Biochemist: The target is a SWIM-type domain-containing protein, possibly just one domain of it, and the binder is a nanobody.

Target sequence: MKPILNTEDIKKLKIDERLIECSCGKVNYYRFLCFHPRNTNYVILLNHCEEPERFYVQHLIDRFYIDYTTRDIITYRRDYAIKKLKEFEQALSELGDKDEL

Starting nanobody: EVQLVESGGGLVKPGGSLRLSCAASGFTFSRWSMAWFRQAPGKEREFVSAINSGGGTLYADSVKGRFTISRDNAKNSLYLQMNSLRAEDTAVYYCAALAKGDGDEDLEDDVIYWGQGTLVTVSS

Numbering each chain sequentially, without an antibody scheme, where is the site?

Structural biologist: It spans target strands carrying Leu33, Ile44 and Glu50 to Arg54, plus loop residues including His36 to Arg38. All structures and outcomes here are computed expectations, not measurements, and real binding may differ.

Biochemist: In the binder's CDR1, Arg31 hydrogen-bonds to the target's Cys49 backbone and lies against its Glu50 and Glu51, while Trp32 rests on target Leu33 and Pro52. Is binding impaired by p.Arg31Tyr with p.Trp32Pro?

Structural biologist: Yes, it's predicted to be impaired. No reliable pose emerges. Proline may distort the loop and sacrifice hydrophobic contact, but either edit could be responsible.

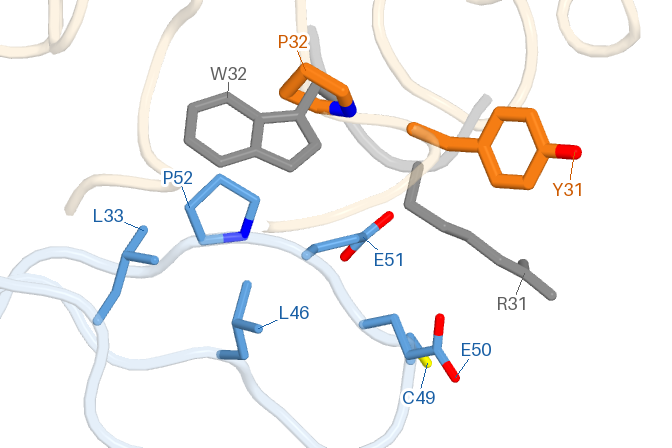
Edits p.Arg31Tyr and p.Trp32Pro, with old side chains gray, new ones orange and target residues, including Leu33, Glu50 and Pro52, blue. Each close-up shows one of several predicted models, with close polar atoms joined by dashes; the text goes by what most predictions agree on, which may be fewer bonds.

Biochemist: In CDR3, Gly101 grazes target Arg54, and Tyr113 grazes target Leu33. How does p.Gly101Ser with p.Tyr113Arg look?

Structural biologist: Poor; modelled binding deteriorates. The nanobody can't be placed confidently, and such faint contacts don't explain why.

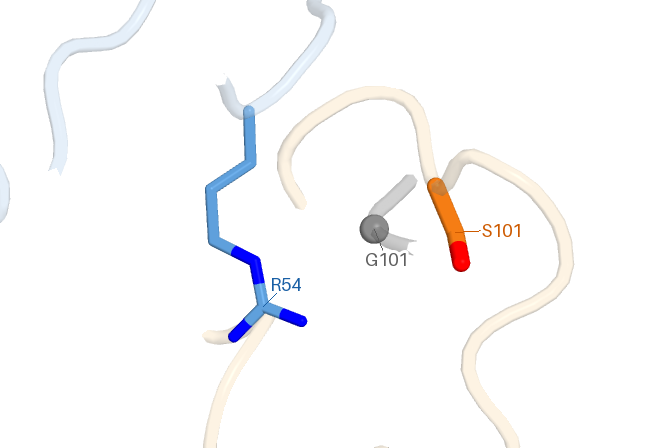
Edit p.Gly101Ser, overlaid on the baseline pose near target Arg54.

Biochemist: CDR3's Asp109 has a backbone hydrogen bond with target His36. Does p.Asp109Leu reduce affinity?

Structural biologist: No, it greatly raises predicted affinity, and this mutant becomes the baseline. Leu109 keeps that bond, adds one with target Arg54 and nestles against target His36 and Tyr42. Binder Val111 also gains a backbone bond with His36. Those target rings probably suit a hydrophobic neighbour better than a carboxylate.

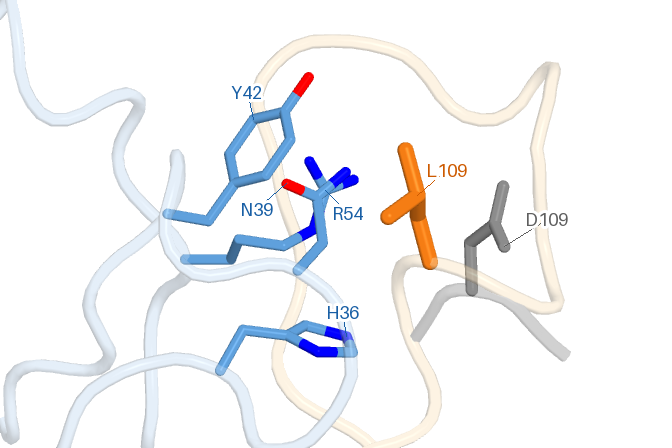
Edit p.Asp109Leu among target His36, Asn39, Tyr42 and Arg54.

Biochemist: CDR2's Ser53 brushes target Glu51, and CDR3's Val111 has backbone bonds with target His36 and Arg38. Does p.Ser53Asn with p.Val111Glu reduce binding?

Structural biologist: Yes, predicted binding drops sharply, with no dependable pose. Burying glutamate against the target loop may be costly, though the asparagine could contribute.

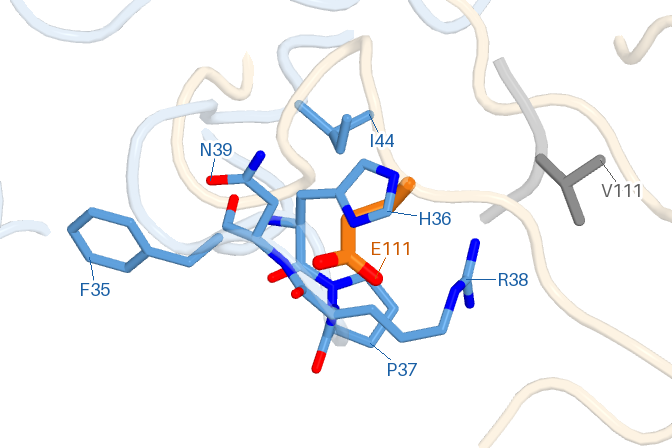
Edit p.Val111Glu, overlaid on the baseline pose beside target His36, Pro37 and Arg38.

Biochemist: Binder Arg31 now just leans on target Glu50 and Glu51, and CDR3's Asp102 skims target His59. Would p.Arg31Lys with p.Asp102Arg make a stronger or weaker candidate?

Structural biologist: Stronger, the prediction suggests, and both edits join the baseline. Lys31 hydrogen-bonds to the target's Cys49 backbone and touches its Glu50. Arg102 forms a salt bridge with target Glu21, hydrogen-bonds to its Tyr30 and lies against its Phe55. That plausibly outweighs repulsion from nearby target Arg63, but neither edit can take sole credit.

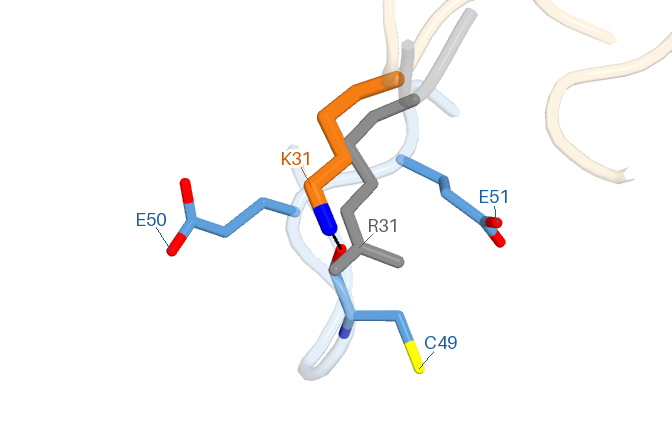
Edit p.Arg31Lys beside target Cys49, Glu50 and Glu51.

Biochemist: CDR3's Ile112 sits against target His36, Pro37 and Ile44, with a backbone bond to target Arg38. Is binding impaired by p.Ile112Leu?

Structural biologist: Yes, it's expected to suffer. Leucine keeps those contacts, though binder Ala99 loses touch with target Glu53. Isoleucine's branching may simply fit better.

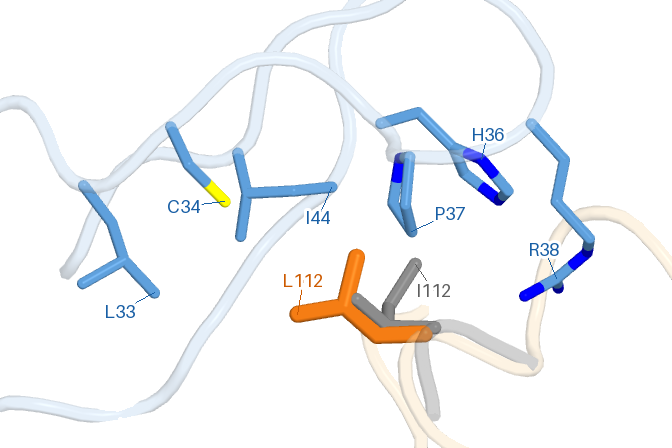
Edit p.Ile112Leu against target His36, Pro37, Arg38 and Ile44.

Biochemist: CDR3's Ala99 tucks against target Ile44, Pro52 and Glu53. How does p.Ala99Ile look?

Structural biologist: Very poor; computed binding deteriorates steeply. Ile99 meets target Ile44, Pro52 and Arg54, and the pose shifts. Despite some new CDR1 contacts, hydrogen bonds vanish from binder Lys31, Ser53 and Lys100 to target Cys49, Glu51 and Arg54, respectively. Binder Arg102 also nears the target's like-charged Arg54. The extra bulk probably pushes the nanobody out of register.

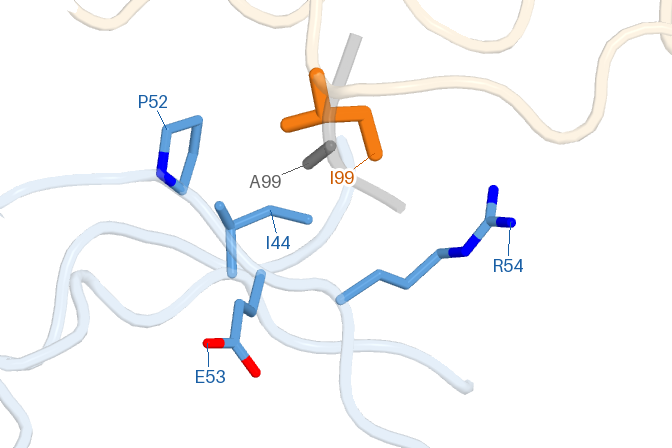
Edit p.Ala99Ile with target Ile44, Pro52, Glu53 and Arg54.

Biochemist: Binder Arg102 engages target Glu21, Tyr30 and Phe55, while binder Leu109 now lies against target Asn39, Tyr42 and Arg54. Does p.Arg102Asp with p.Leu109Asp reduce affinity?

Structural biologist: Yes, it reduces predicted affinity. Asp102 makes only a hydrogen bond to target His59, and Asp109 keeps the backbone bonds without the packing. Both losses plausibly matter, though their shares are unknown.

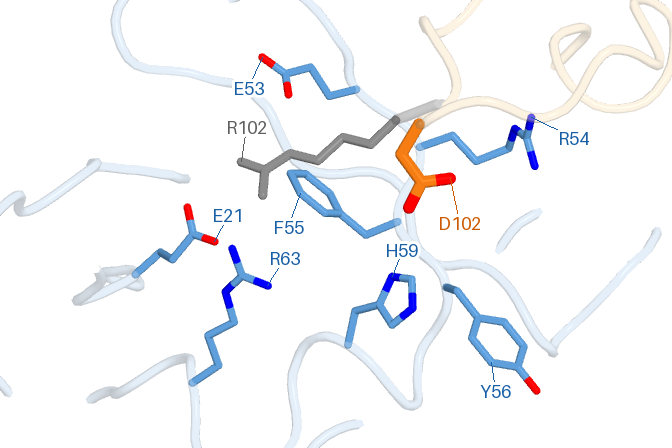
Edit p.Arg102Asp near target Glu21, Phe55, His59 and Arg63.

Biochemist: Binder Ser53 now hydrogen-bonds to target Glu51, and CDR3's Asp110 forms a salt bridge with target Arg54. Does p.Ser53Thr with p.Asp110Asn reduce binding?

Structural biologist: No, modelled binding holds, and the baseline stays. Both new residues hydrogen-bond to the same partners. Binder Lys100 gains contacts while its neighbours Leu109 and Ile112 lose some, perhaps balancing out.

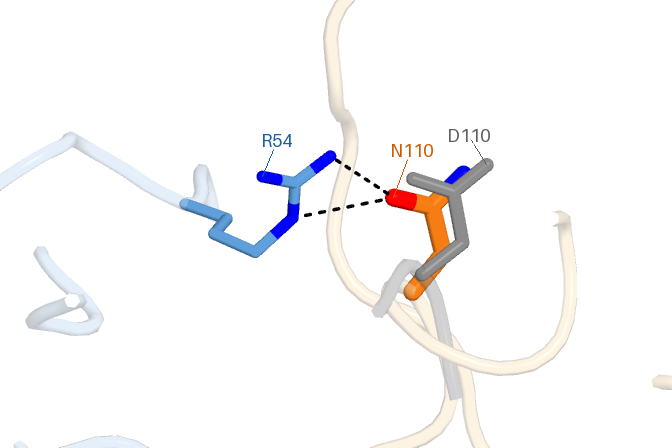
Edit p.Asp110Asn beside target Arg54.

Biochemist: Binder Ala99 touches target Ile44, Pro52 and Glu53, and CDR3's Asp104 has a salt bridge to target Arg54. Would p.Ala99Leu with p.Asp104Glu be stronger or weaker?

Structural biologist: Much weaker, by prediction. Glu104 finds no stable partner, and Leu99 touches what isoleucine did, with the pose shifted and the same hydrogen bonds lost. That resemblance suggests crowding, without excluding a cost from Glu104.

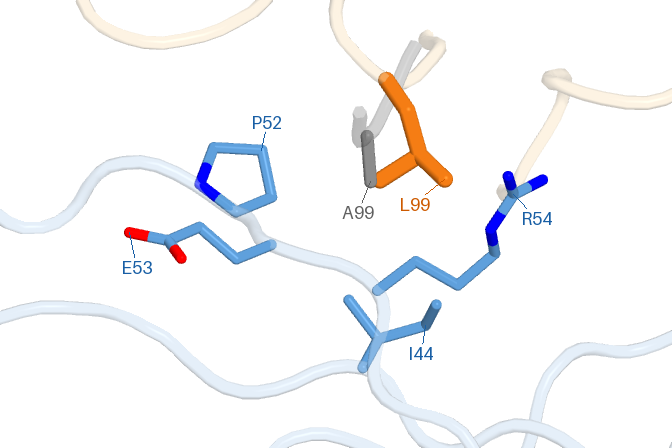
Edit p.Ala99Leu with target Ile44, Pro52, Glu53 and Arg54.

Biochemist: Binder Trp32 covers target Leu33 and Pro52, and binder Asp110 pairs with target Arg54. Is binding impaired by p.Trp32Met with p.Asp110Leu?

Structural biologist: Yes, severely in the prediction, which yields no trustworthy pose. Methionine lacks the broad ring and leucine cannot form a salt bridge, so either might contribute.

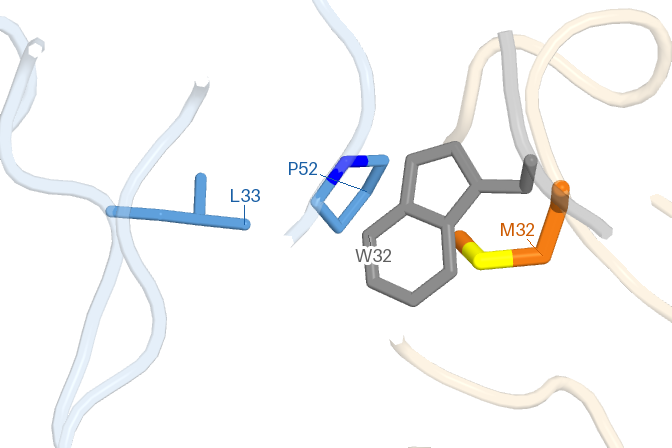
Edit p.Trp32Met against target Leu33 and Pro52.

Biochemist: Given binder Ser53's hydrogen bond to target Glu51, how does p.Ser53Thr look alone?

Structural biologist: Unremarkable, with predicted binding about unchanged, so serine stays. Threonine makes the same bond, presumably because it retains a hydroxyl.

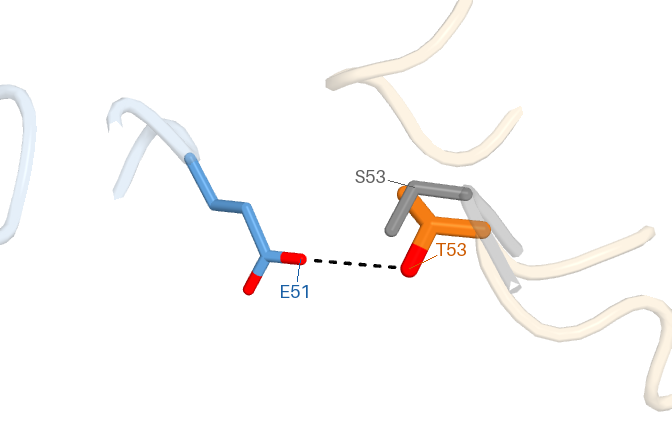
Edit p.Ser53Thr beside target Glu51.

Biochemist: Binder Asp104 pairs with target Arg54. Does p.Asp104Tyr reduce affinity?

Structural biologist: No, it leaves computed affinity about as is, and isn't kept. Tyrosine makes no lasting contact, so that salt bridge seems dispensable.

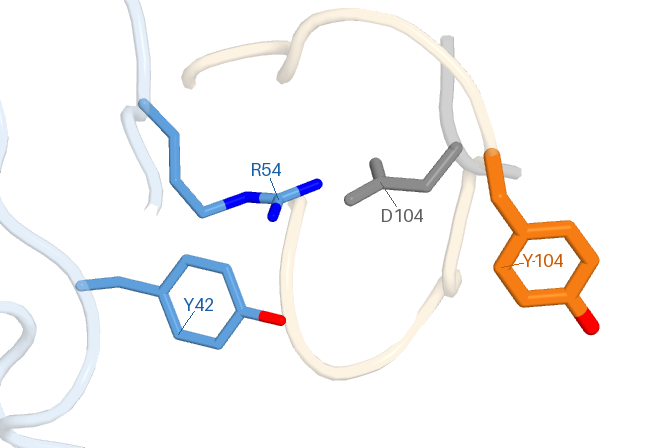
Edit p.Asp104Tyr near target Tyr42 and Arg54.

Biochemist: Binder Ala99 rests on target Ile44, Pro52 and Glu53, while binder Gly101 hardly reaches target Arg54. Does p.Ala99Gly with p.Gly101Ser reduce binding?

Structural biologist: Yes, a large reduction is predicted. Gly99 only grazes target Pro52, and Ser101 has no consistent partner. Binder Lys100 trades its backbone bond with target Arg54 for contacts with target Pro52 and Glu53, while binder Lys31 and Ser53 lose their hydrogen bonds. The edits may together let CDR3 slip.

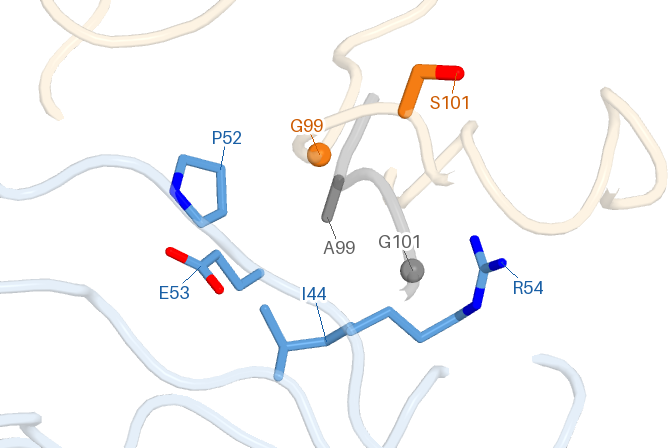
Edits p.Ala99Gly and p.Gly101Ser with target Ile44, Pro52, Glu53 and Arg54.

Biochemist: Neither CDR1's Ser33 nor CDR2's Leu58 consistently touches the target. Would p.Ser33Glu with p.Leu58Lys be stronger or weaker?

Structural biologist: Stronger, as modelled, so both enter the baseline. Neither new residue holds on to the target either, so contacts don't explain the gain.

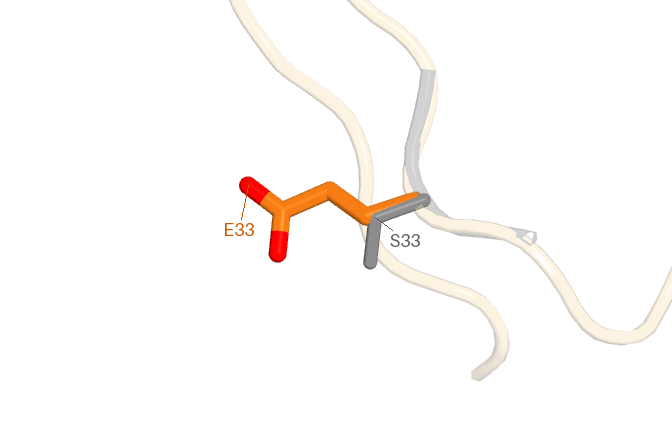
Edit p.Ser33Glu, with no target residue near enough to draw.

Biochemist: Binder Ala99 still touches target Ile44, Pro52 and Glu53. Is binding impaired by p.Ala99Gly alone?

Structural biologist: Yes, predicted binding is impaired. Glycine merely brushes target Pro52 and Arg54. Binder Tyr113 gains contact with target Pro37, but binder Ile112 loses target His36. Alanine's methyl apparently fills a space that larger side chains overfill.

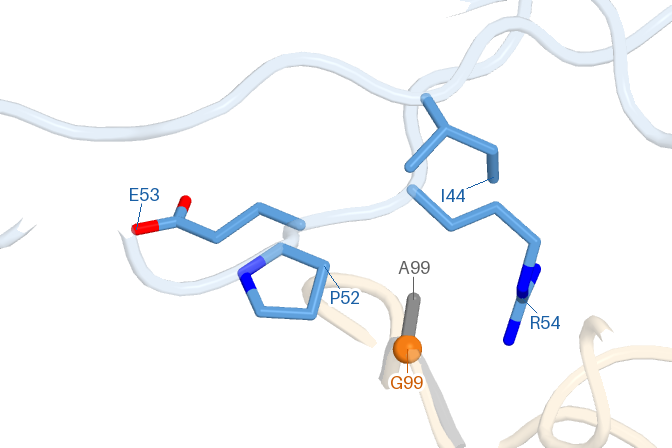
Edit p.Ala99Gly with target Ile44, Pro52, Glu53 and Arg54.

Biochemist: Binder Asp110 still bridges to target Arg54. Does p.Asp110Thr reduce affinity?

Structural biologist: No, expected affinity is much the same, and the baseline stands. Threonine scarcely reaches that arginine, but binder Glu105 and Glu108 gain salt bridges with target Arg54 and Arg38, respectively, possibly compensating.

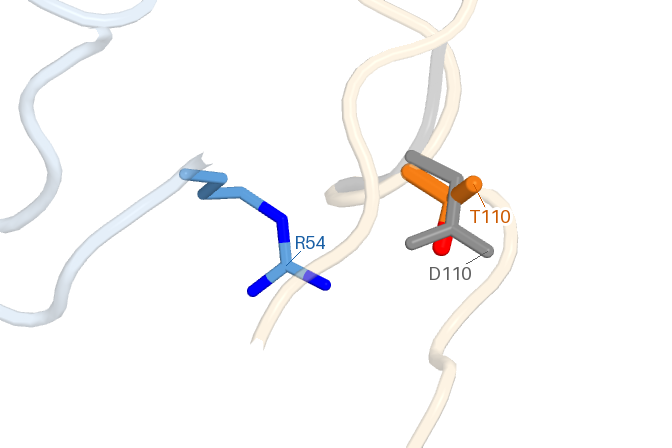
Edit p.Asp110Thr beside target Arg54.

Biochemist: Binder Lys31 contacts target Cys49 and Glu50, and binder Leu109 lies against target Asn39, Tyr42 and Arg54. Does p.Lys31Gln with p.Leu109Ile reduce binding?

Structural biologist: Yes, it reduces modelled binding. Gln31 hydrogen-bonds to target Glu50 instead of Cys49, and Ile109 keeps the backbone bonds but loses target Asn39. Removing positive charge beside an acidic patch, altered packing, or both could be responsible.

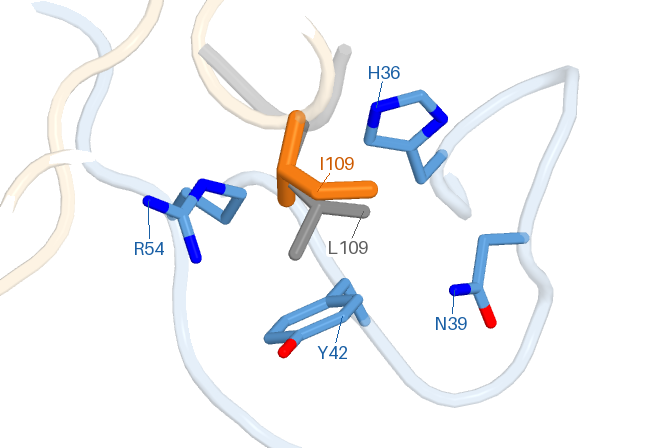
Edit p.Leu109Ile among target His36, Asn39, Tyr42 and Arg54.

Biochemist: Which design is best overall?

Structural biologist: The one carrying p.Arg31Lys, p.Ser33Glu, p.Leu58Lys, p.Asp102Arg and p.Asp109Leu. It is predicted to bind far better than the start, with a confidently modelled interface.

Its sequence: EVQLVESGGGLVKPGGSLRLSCAASGFTFSKWEMAWFRQAPGKEREFVSAINSGGGTKYADSVKGRFTISRDNAKNSLYLQMNSLRAEDTAVYYCAALAKGRGDEDLELDVIYWGQGTLVTVSS

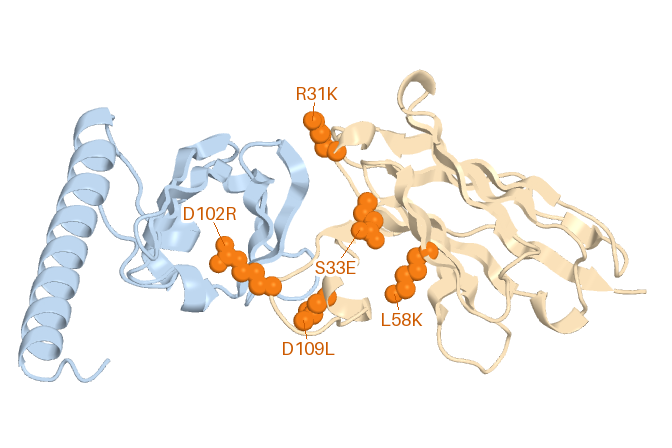
The final complex, with the target pale blue, the binder pale orange and side chains differing from the start as orange spheres.

Biochemist: What does this target want from a binder?

Structural biologist: The predictions favor a closely fitted CDR3: alanine at 99, leucine at 109 and isoleucine at 112, with backbone bonds to target His36, Arg38 and Arg54. Paired edits also support keeping binder Trp32 and Val111, and placing Lys31 and Arg102 near target Glu50 and Glu21, respectively. Binder Glu33 with Lys58 is favored for unclear reasons.

On the binder, position 53 accepts serine or threonine, and either 104 or 110 can give up its charge. The predictions argue against enlarging or shrinking 99, moving the branch at 112 and returning to aspartate at 109. Less certainly, they discourage serine at 101 and glutamate at 111.